The target was a bacterial helix-turn-helix transcriptional regulator, or possibly one domain of it. Its binding site was a largely helical surface of aliphatic and aromatic side chains, interspersed with charged ones. The starting binder was a 63-residue miniprotein with two helices.

Target sequence: MKTKRFQLQPLERSRWLNRLQQMKHELHEQSLGFVEMLNTLVAQLLMDTVRLMTATDSQKPTLSHPLMLSVFRAIEENYHQTKFSLSDVAKIINFSPAYLTDLVRRKTGRTVVSWICEYRMTAARRLLETTTQSVSQIALTVGYEDTAYFIRQFRRLHGVTPKAWRDKHKAVLFA

Starting binder: SDEEDKKVLEKVRNVTLPQIKEKKEEAKSDDPEVRRRAKIKAEIFIERKEGLYVVEDILFGDN

Modelled complex:
């Protein structure tokens, strides 16, 4: 049985939704410093969540998915390994691959493989923006043995090649 | 709409950098409630992607 323990008052809900609108604006504009602005907005929502959960007098907060913490930690620590897979995550958290697949799909709407790809692409974008590593070096660093496959996946997700991304988003250090 | 807002949270979870790792604020307090609040803060902030799923559940979860 699923129980929702934390409710927002209408004014609180409006504030949280306004922060999401600000995040949407930052994602659309991608002006200088937009990632740092997103991190600031995230920190505000996370602190508001802590305050809500600590102010509630009824019951202890229910961690809706304690295994999701372990799943994301396993991915964060291992995404760079080229053969890292669903079965490896399952081994790390000591659960069956079937249970893990169902949990991740129910809670995120996405597959474990899709999440691994997302961590790899986040790291790839960072390396493209802050280093001079070649695209093939970056591919290997973030977990892709096949550079052509990496470029295809990157283009599918971002609409542009890794090289074009770098040229468009180069950091001040490269100017 | 709620679905657009969920998509914004999904994108943010995948774009944002990890926060500066906070020191484990081990509440060495003798007060159990202070220790409980410190643990909740640590779980929410240290594992930011997990914290954003809690935000999504609070905003858009079933009533």
């Amino acid at each position: 049985m699923k129980t929702k323990r934390f409710q927002l008052q209408p004014l609180e809900r409006s504030r949280w939704l306004n922060r999401l609108q600000q995040m949407k604006h930052e994602l659309h504009e991608q002006s200088l410093g937009f990632v740092e602005m997103l991190n600031t907005l995230v920190a505000q929502l996370l602190m508001d969540t802590v305050r809500l959960m600590t102010a509630t007098d009824s019951q202890k907060p229910t961690l809706s998915h304690p295994l999701m913490l372990s799943v994301f930690r396993a991915i964060e620590e291992n995404y760079h390994q080229t053969k890292f897979s669903l079965s490896d995550v399952a081994k790390i958290i000591n659960f069956s691959p079937a249970y893990l697949t169902d949990l991740v799909r129910r809670k995120t709407g996405r597959t474990v493989v899709s999440w691994i790809c997302e961590y790899r692409m986040t790291a790839a974008r960072r390396l493209l923006e802050t280093t001079t590593q070649s695209v093939s070096q970056i591919a290997l660093t973030v977990g892709y043995e096949d550079t052509a496959y990496f470029i295809r996946q990157f283009r599918r997700l971002h609409g542009v090649t890794p090289k074009a991304w770098r040229d468009k988003h180069k950091a001040v250090l490269f100017a | 709409s709620d679905e657009e807002d969920k998509k914004v949270l999904e994108k943010v979870r995948n774009v944002t950098l990890p926060q500066i790792k906070e020191k484990k604020e081990e509440a060495k307090s003798d007060d159990p409630e202070v220790r409980r609040r410190a643990k909740i803060k640590a779980e929410i902030f240290i594992e930011r992607k997990e914290g954003l799923y809690v935000v999504e559940d609070i905003l858009f979860g079933d009533n």

Every structure and outcome below was computed, and none was measured in an assay. Each design was made from, and compared with, the best one so far, called the parent sequence. Substitutions always refer to the binder.

## Design 1: V12P and N14K

In the binder's first helix, Val12 lay against target Met23, and Asn14 formed a backbone hydrogen bond with target Arg125. With V12P and N14K, the target was predicted to be held more weakly, so the pair was dropped. No reliable pose emerged. Proline may have disrupted the helix, or lysine may have been repelled by the arginine.

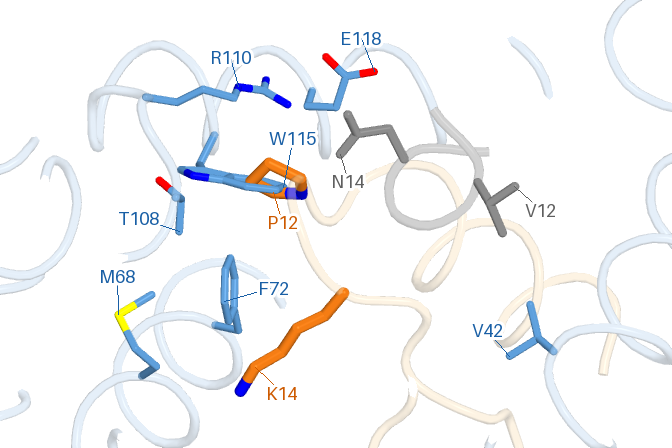
V12P and N14K laid onto the parent pose with target Val42, Phe72 and Trp115, showing old side chains in gray, new ones in orange and target residues in blue. These views use one predicted model apiece and draw its polar contacts as dashes; the text follows the consensus of the predictions, so the two can differ.

## Design 2: N14E and I58L

N14E again replaced the asparagine by target Arg125, while I58L altered a second-helix residue touching target Phe6, Leu8, Trp16 and Leu52. Predicted binding was about the same, and the parent sequence stood. In a shifted pose, Glu14 found no stable partner and Leu58 kept all but Leu52, suggesting that this hydrophobic patch tolerated either isomer.

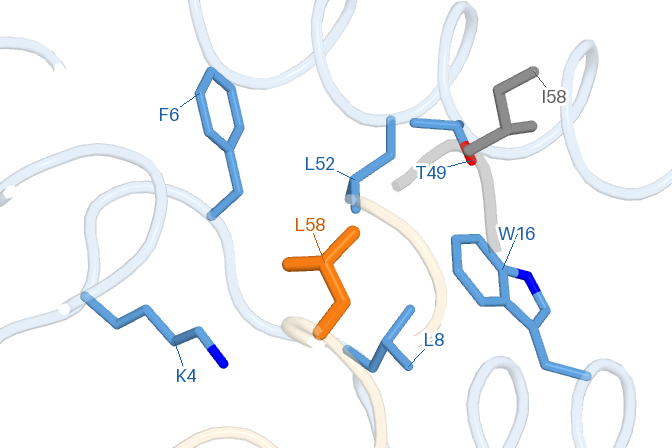
I58L with target Phe6, Leu8, Trp16 and Leu52, the old binder laid onto the new pose.

## Design 3: V54I

Binder Val54, in the second helix, only grazed target Thr49 and Met53. Once V54I was made, the modelled interaction was strengthened, and this became the parent sequence. The pose shifted, but Ile54 grazed the same residues, so the contacts did not explain the gain.

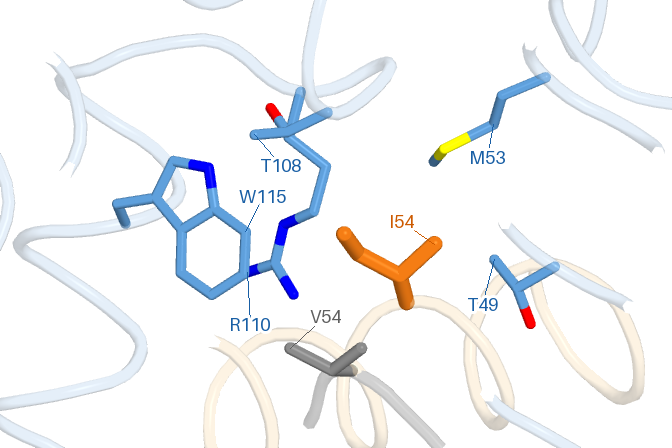
V54I with target Thr49, Met53 and Trp115, the old binder laid onto the new pose.

## Design 4: E47D and L59K

In the binder's second helix, Glu47 had no stable partner, whereas Leu59 nestled against target Arg13, Trp16, Leu17 and Leu20 and made a backbone hydrogen bond to Arg13. E47D with L59K was expected to hold the target far more weakly and was discarded. The complex could not be modelled reliably, probably because a charge had entered a hydrophobic patch beside an arginine, although Asp47 may have contributed.

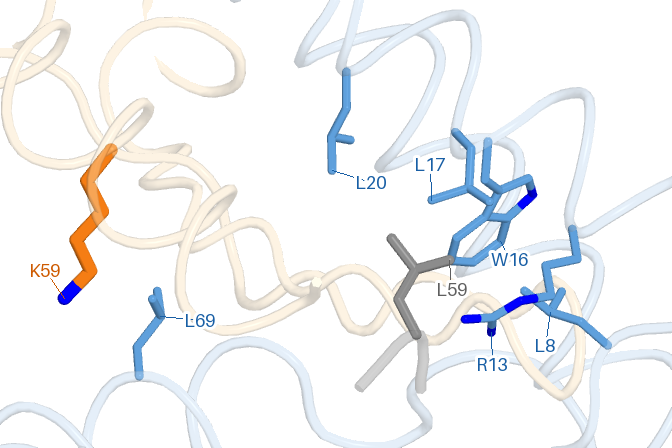
L59K laid onto the parent pose with target Arg13, Trp16, Leu17 and Leu20.

## Design 5: E3D and V55S

Binder Glu3 made no lasting target contact, while Val55, in the second helix, rested on target Trp16 and Leu45. With E3D and V55S in place, predicted binding was far worse, and neither was kept. No dependable pose was found. The likelier cause was serine, which is small and polar and would cover those nonpolar side chains poorly.

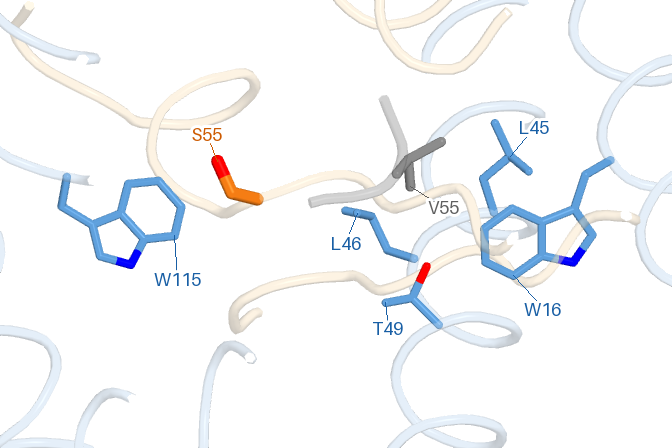
V55S laid onto the parent pose with target Trp16, Leu45 and Leu46.

## Design 6: L59S and G61E

L59S replaced the leucine lying on target Trp16, Leu17 and Leu20, and G61E replaced a loop glycine with no regular partner. The modelled interaction was severely undermined, and the parent sequence was retained. Again there was no reliable pose. Both designs with a polar residue 59 had fared badly, suggesting a need for hydrophobic bulk, though each carried another substitution.

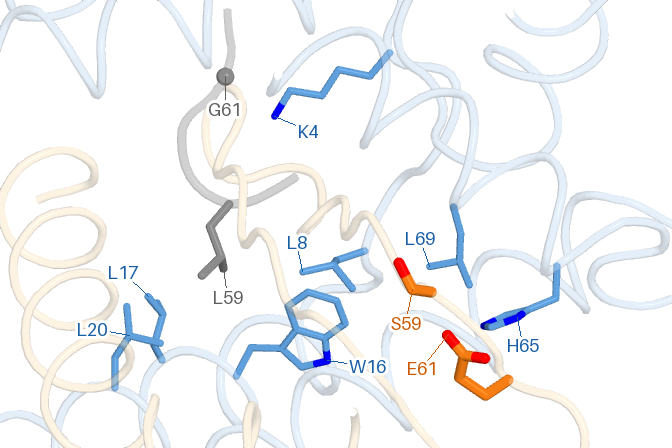
L59S and G61E laid onto the parent pose with target Lys4, Trp16, Leu17 and Leu20.

## Design 7: E43D and Y53F

In the current parent sequence, neither Glu43 nor Tyr53 of the second helix engaged the target consistently. With E43D and Y53F, the target was predicted to be held far more tightly, and both were adopted. The pose shifted, settling Phe53 against target Trp115, Glu118, Tyr119 and Thr122, while Asp43 brushed target Leu69 and Arg73. Losing the hydroxyl may have helped the ring seat among aromatic neighbours, but the two effects were not separated.

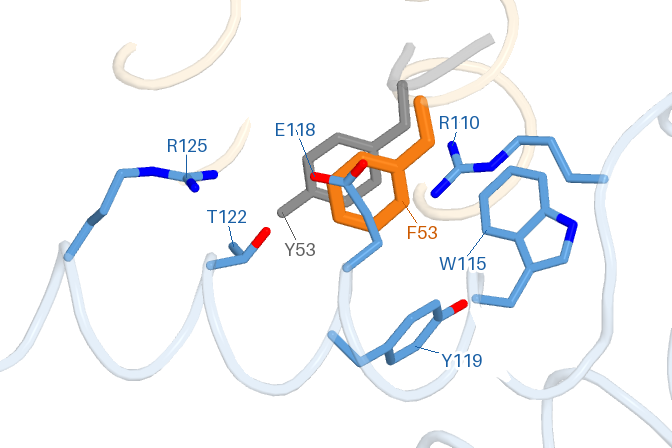
Y53F with target Trp115, Glu118, Tyr119 and Thr122.

## Design 8: L52I and V55L

Binder Leu52 touched target Val42, and Val55 touched target Trp16 and Leu45. With L52I and V55L, the binder was expected to bind far worse, and the pair was rejected. No trustworthy pose was obtained. Both substitutions preserved hydrophobicity, so shape probably mattered. Together with V55S, this hinted at a space suited to valine's size.

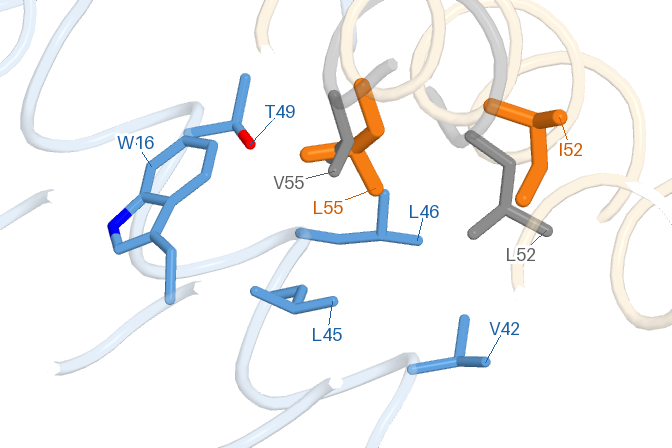
V55L and L52I laid onto the parent pose with target Trp16, Val42 and Leu45.

## Design 9: N14D and A42L

Binder Asn14 now lightly touched target Arg126, and Ala42, in the second helix, had no settled contact. Once N14D and A42L were made, the computed interaction weakened, so the parent sequence stayed. Asp14 formed a salt bridge with Arg126 and Leu42 remained unengaged, but binder Lys49 and Phe53 both lost target Tyr119. The new ion pair apparently did not offset the lost packing.

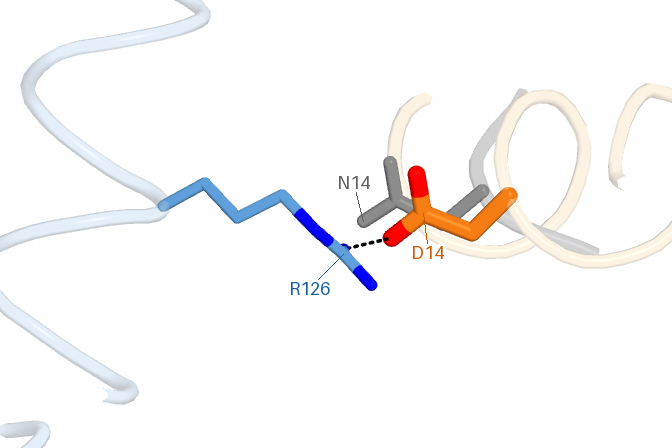
N14D with target Arg126.

## Design 10: E50D and F53I

Binder Glu50 lay against target Leu63 and Phe72, and Phe53 against target Trp115, Glu118, Tyr119 and Thr122. E50D with F53I was predicted to loosen the hold on the target greatly and was set aside. The pose moved, and neither new residue kept a stable contact. Isoleucine probably could not replace the broad, flat ring, although the shorter acid may have shared the blame.

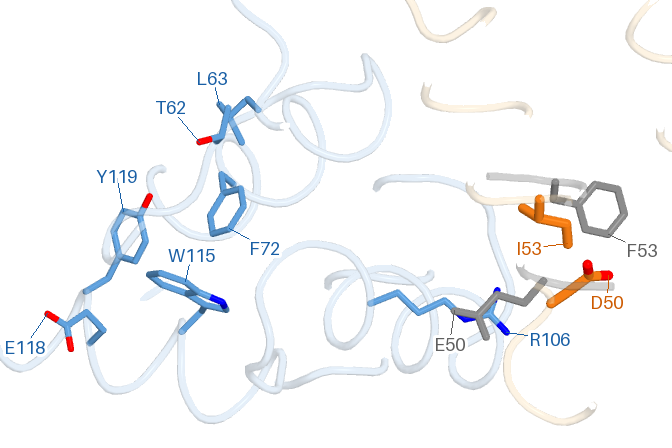
F53I and E50D with target Leu63, Phe72, Trp115 and Tyr119.

## Design 11: R48Y and K49Y

Binder Arg48 hydrogen-bonded to target Asn39 and touched Val42 and Leu46, while binder Lys49 paired with target Glu76 and touched Tyr119. With R48Y and K49Y, predicted binding improved, giving a new parent sequence. In a shifted pose, Tyr48 covered target Asn39, Val42, Ala43 and Leu46, and binder Gln19 took up hydrogen bonding to Asn39. Tyr49 had no stable partner, so the likelier source of the gain was a ring at 48 suiting this mostly nonpolar surface.

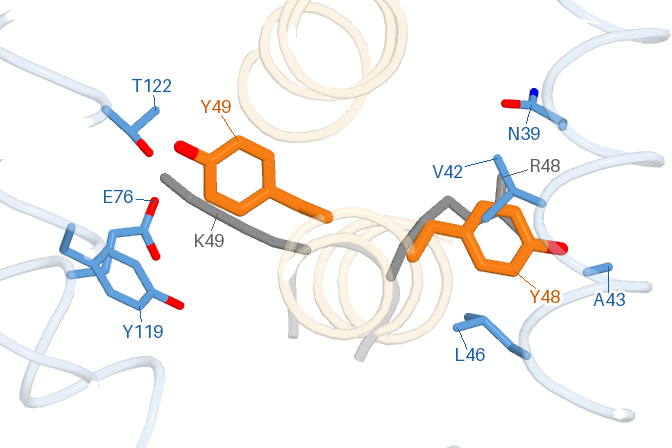
R48Y and K49Y with target Asn39, Val42, Leu46 and Glu76.

## Design 12: E50F and N63S

Binder Glu50 by now lacked a regular partner, and the terminal Asn63 touched target Lys4. After E50F and N63S, the modelled interaction was essentially unchanged, and the pair was not adopted. Phe50 reached target Phe72, Ile75, Trp115 and Tyr119, while Ser63 made no lasting contact. The loss at the tail may have cancelled a gain, or the extra bulk may have added little.

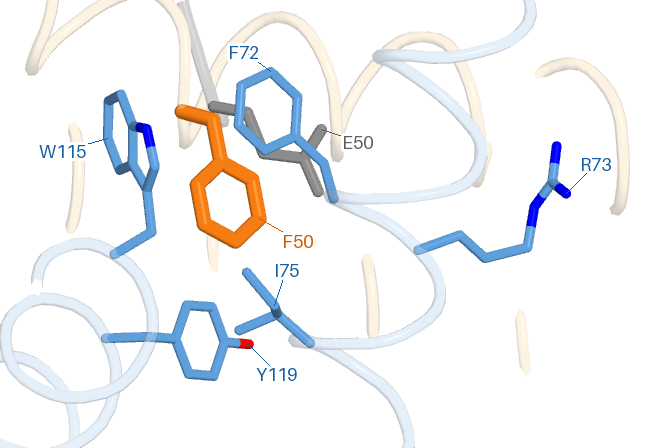
E50F with target Phe72, Ile75, Trp115 and Tyr119.

## Design 13: V12Q and F45H

Binder Val12 rested on target Met23, and Phe45 only skimmed target Asn39. With V12Q and F45H, the target was expected to be held far more weakly, and both were discarded. Gln12 touched target Met23 and Val42, and His45 still skimmed Asn39, but the pose shifted and the hydrogen bond from binder Gln19 disappeared. Replacing nonpolar side chains with polar ones may have disturbed how the binder's helices sat.

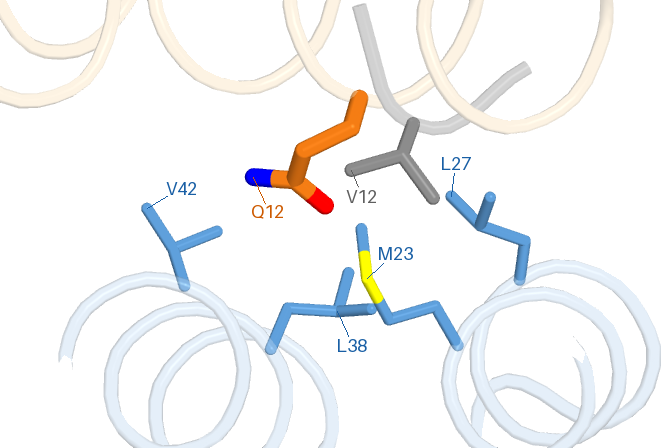
V12Q with target Met23, Leu27, Leu38 and Val42.

## Design 14: E50S and N63Q

E50S and N63Q replaced the unengaged Glu50 and the asparagine touching target Lys4. The binder was predicted to bind better, and this became the parent sequence. Ser50 fitted against target Phe72 and Trp115, while Gln63 lay on target Phe6 and hydrogen-bonded to its backbone. Binder Lys24 also gained a salt bridge to target Glu77. A small neutral residue among the aromatics, a longer amide at the tail, or both could have been responsible.

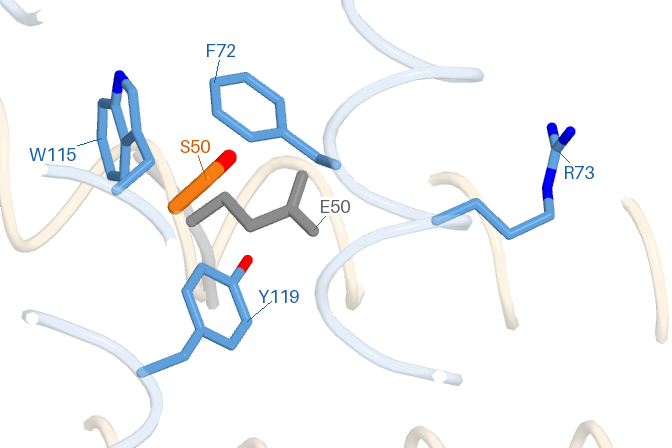
E50S with target Phe72, Arg73, Trp115 and Tyr119.

## Design 15: V8A

Binder Val8, in the first helix, touched target Met23 and Lys24. Once V8A was made, the computed interaction was about as strong as before, and the parent sequence was kept. Ala8 retained only target Lys24, whose salt bridge passed from binder Glu4 to Asp5. Valine's extra bulk therefore seemed dispensable.

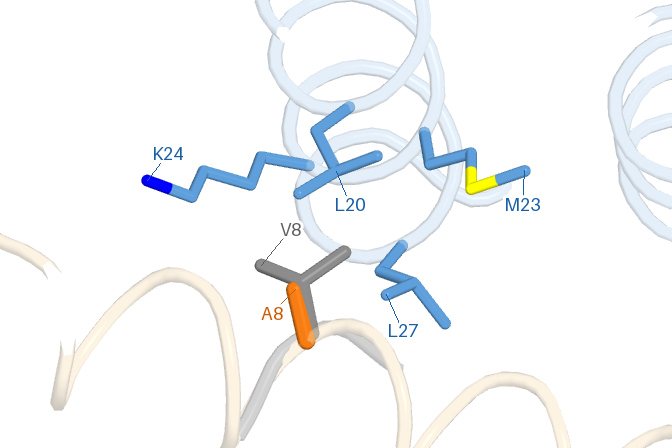
V8A with target Leu20, Met23, Lys24 and Leu27.

## Design 16: L9H and E47M

Binder Leu9 leaned on target Leu20, and Glu47 made glancing contact with target Leu46, Leu63 and Leu69. L9H with E47M was predicted to hold the target far more weakly and was rejected. Met47 settled against Leu63 and Leu69, but His9 scarcely reached Leu20, and binder Gln63 lost its hydrogen bond to target Phe6. The loss of leucine's hydrophobic contact may have outweighed anything methionine added.

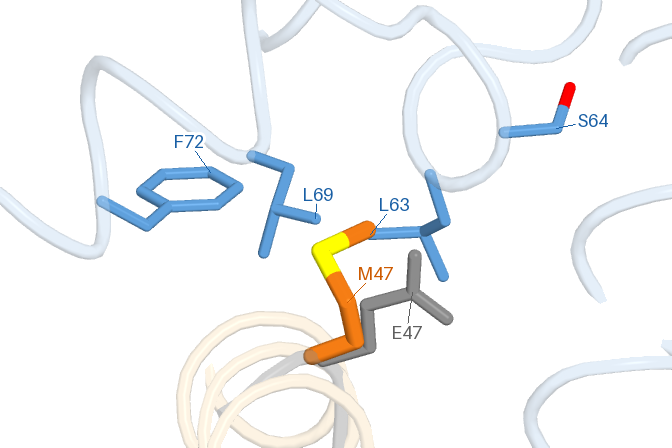
E47M with target Leu63, Leu69 and Phe72.

## Design 17: G51D and F53Y

Binder Gly51 just reached target Leu46, while Phe53 lay on target Trp115, Glu118 and Thr122. With G51D and F53Y, predicted binding was far worse, so neither was carried forward. Tyr53 hydrogen-bonded to Thr122 and Asp51 pressed on Leu46, but binder Asp57 lost its salt bridge to target Arg110. A carboxylate against leucine was probably costly, and the restored hydroxyl may also have hurt.

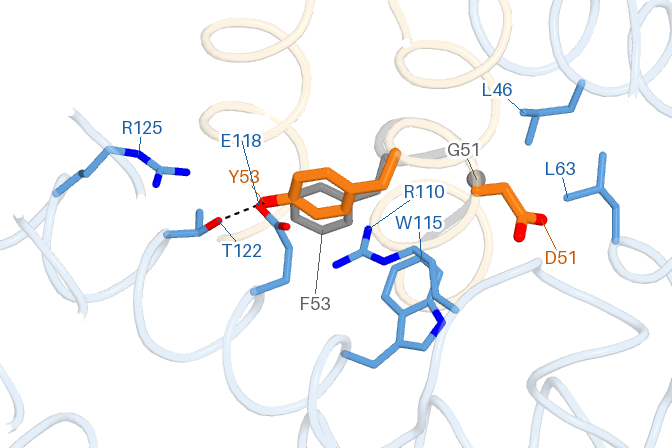
F53Y and G51D with target Leu46, Arg110, Trp115 and Thr122.

## Design 18: L9N and Y48L

Binder Leu9 touched target Leu20, and Tyr48 covered target Asn39, Val42, Ala43 and Leu46. Once L9N and Y48L were made, the modelled interaction was greatly weakened, and the parent sequence stood. No credible pose remained. A polar residue 9 again accompanied a large loss, though removing the broad ring at 48 could equally have explained it.

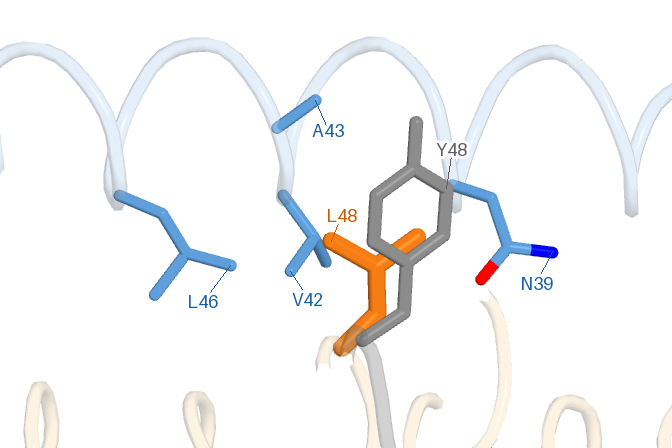
Y48L laid onto the parent pose with target Asn39, Val42, Ala43 and Leu46.

## Design 19: Y49R and F53Y

Binder Tyr49 now rested on target Tyr119, beside Phe53 on target Trp115, Glu118 and Thr122. With Y49R and F53Y, the predicted hold on the target was weaker, and the pair was dropped. Arg49 formed a salt bridge with target Glu76 while binder Lys24 lost its own, so one ion pair seemingly just replaced another. Tyr53 again hydrogen-bonded to Thr122, but binder Ser50 lost target Trp115. The hydroxyl may have unsettled nearby packing, although its effect was never isolated.

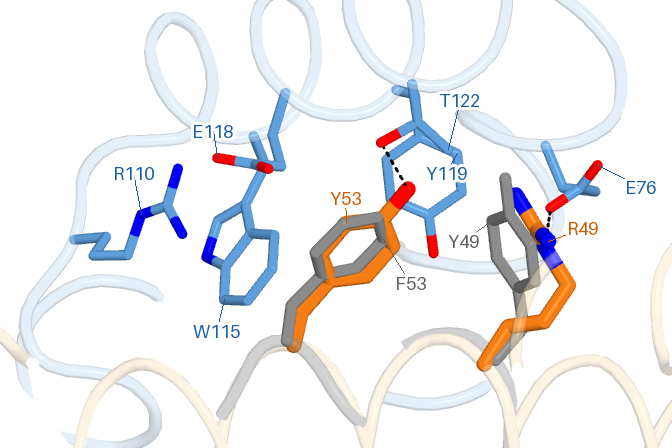
F53Y and Y49R with target Glu76, Trp115, Tyr119 and Thr122.

## What the target favored

Design 14 was the best overall, carrying E43D, R48Y, K49Y, E50S, Y53F, V54I and N63Q. It had a confidently modelled interface and was predicted to bind far better than the starting binder.

Final binder: SDEEDKKVLEKVRNVTLPQIKEKKEEAKSDDPEVRRRAKIKADIFIEYYSGLFIVEDILFGDQ

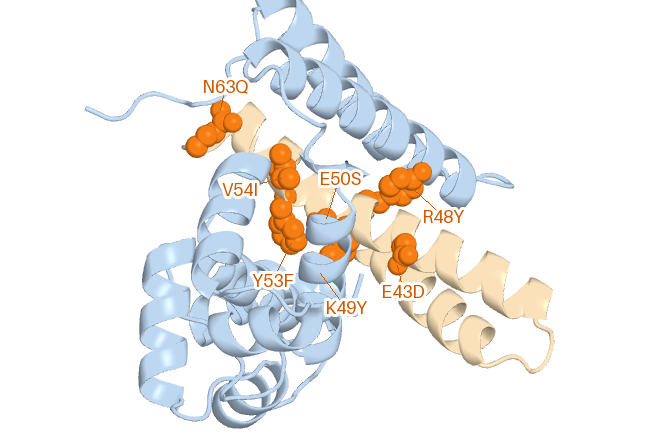
The final complex, with the target pale blue, the binder pale orange and side chains that differ from the start as orange spheres.

The predictions favored an interface carried mainly by the binder's second helix: tyrosine at 48 over target Val42 and Leu46, phenylalanine at 53 and isoleucine at 54 against target Trp115, and valine at 55 and leucine at 59 around target Trp16. Position 58 accepted isoleucine or leucine. Serine at 50 and glutamine at 63 were favored as a pair. In the first helix, the predictions supported keeping Leu9 and Val12 against target Leu20 and Met23, while position 8 could be smaller. Salt bridges supplemented this packing, including binder Asp43 to target Arg73, Asp57 to target Arg110, and Lys24 to target Glu76 and Glu77.

The predictions argued against polar residues at 9, 12, 55 and 59, aspartate at 51, reshaping 52 and 55 together, and aliphatic replacements for the rings at 48 and 53. These warnings all came from paired substitutions, so the blame for any single one remained an inference. Across the series, a new salt bridge or hydrogen bond did not improve predicted binding when it came with poorer packing on the target's hydrophobic and aromatic patches.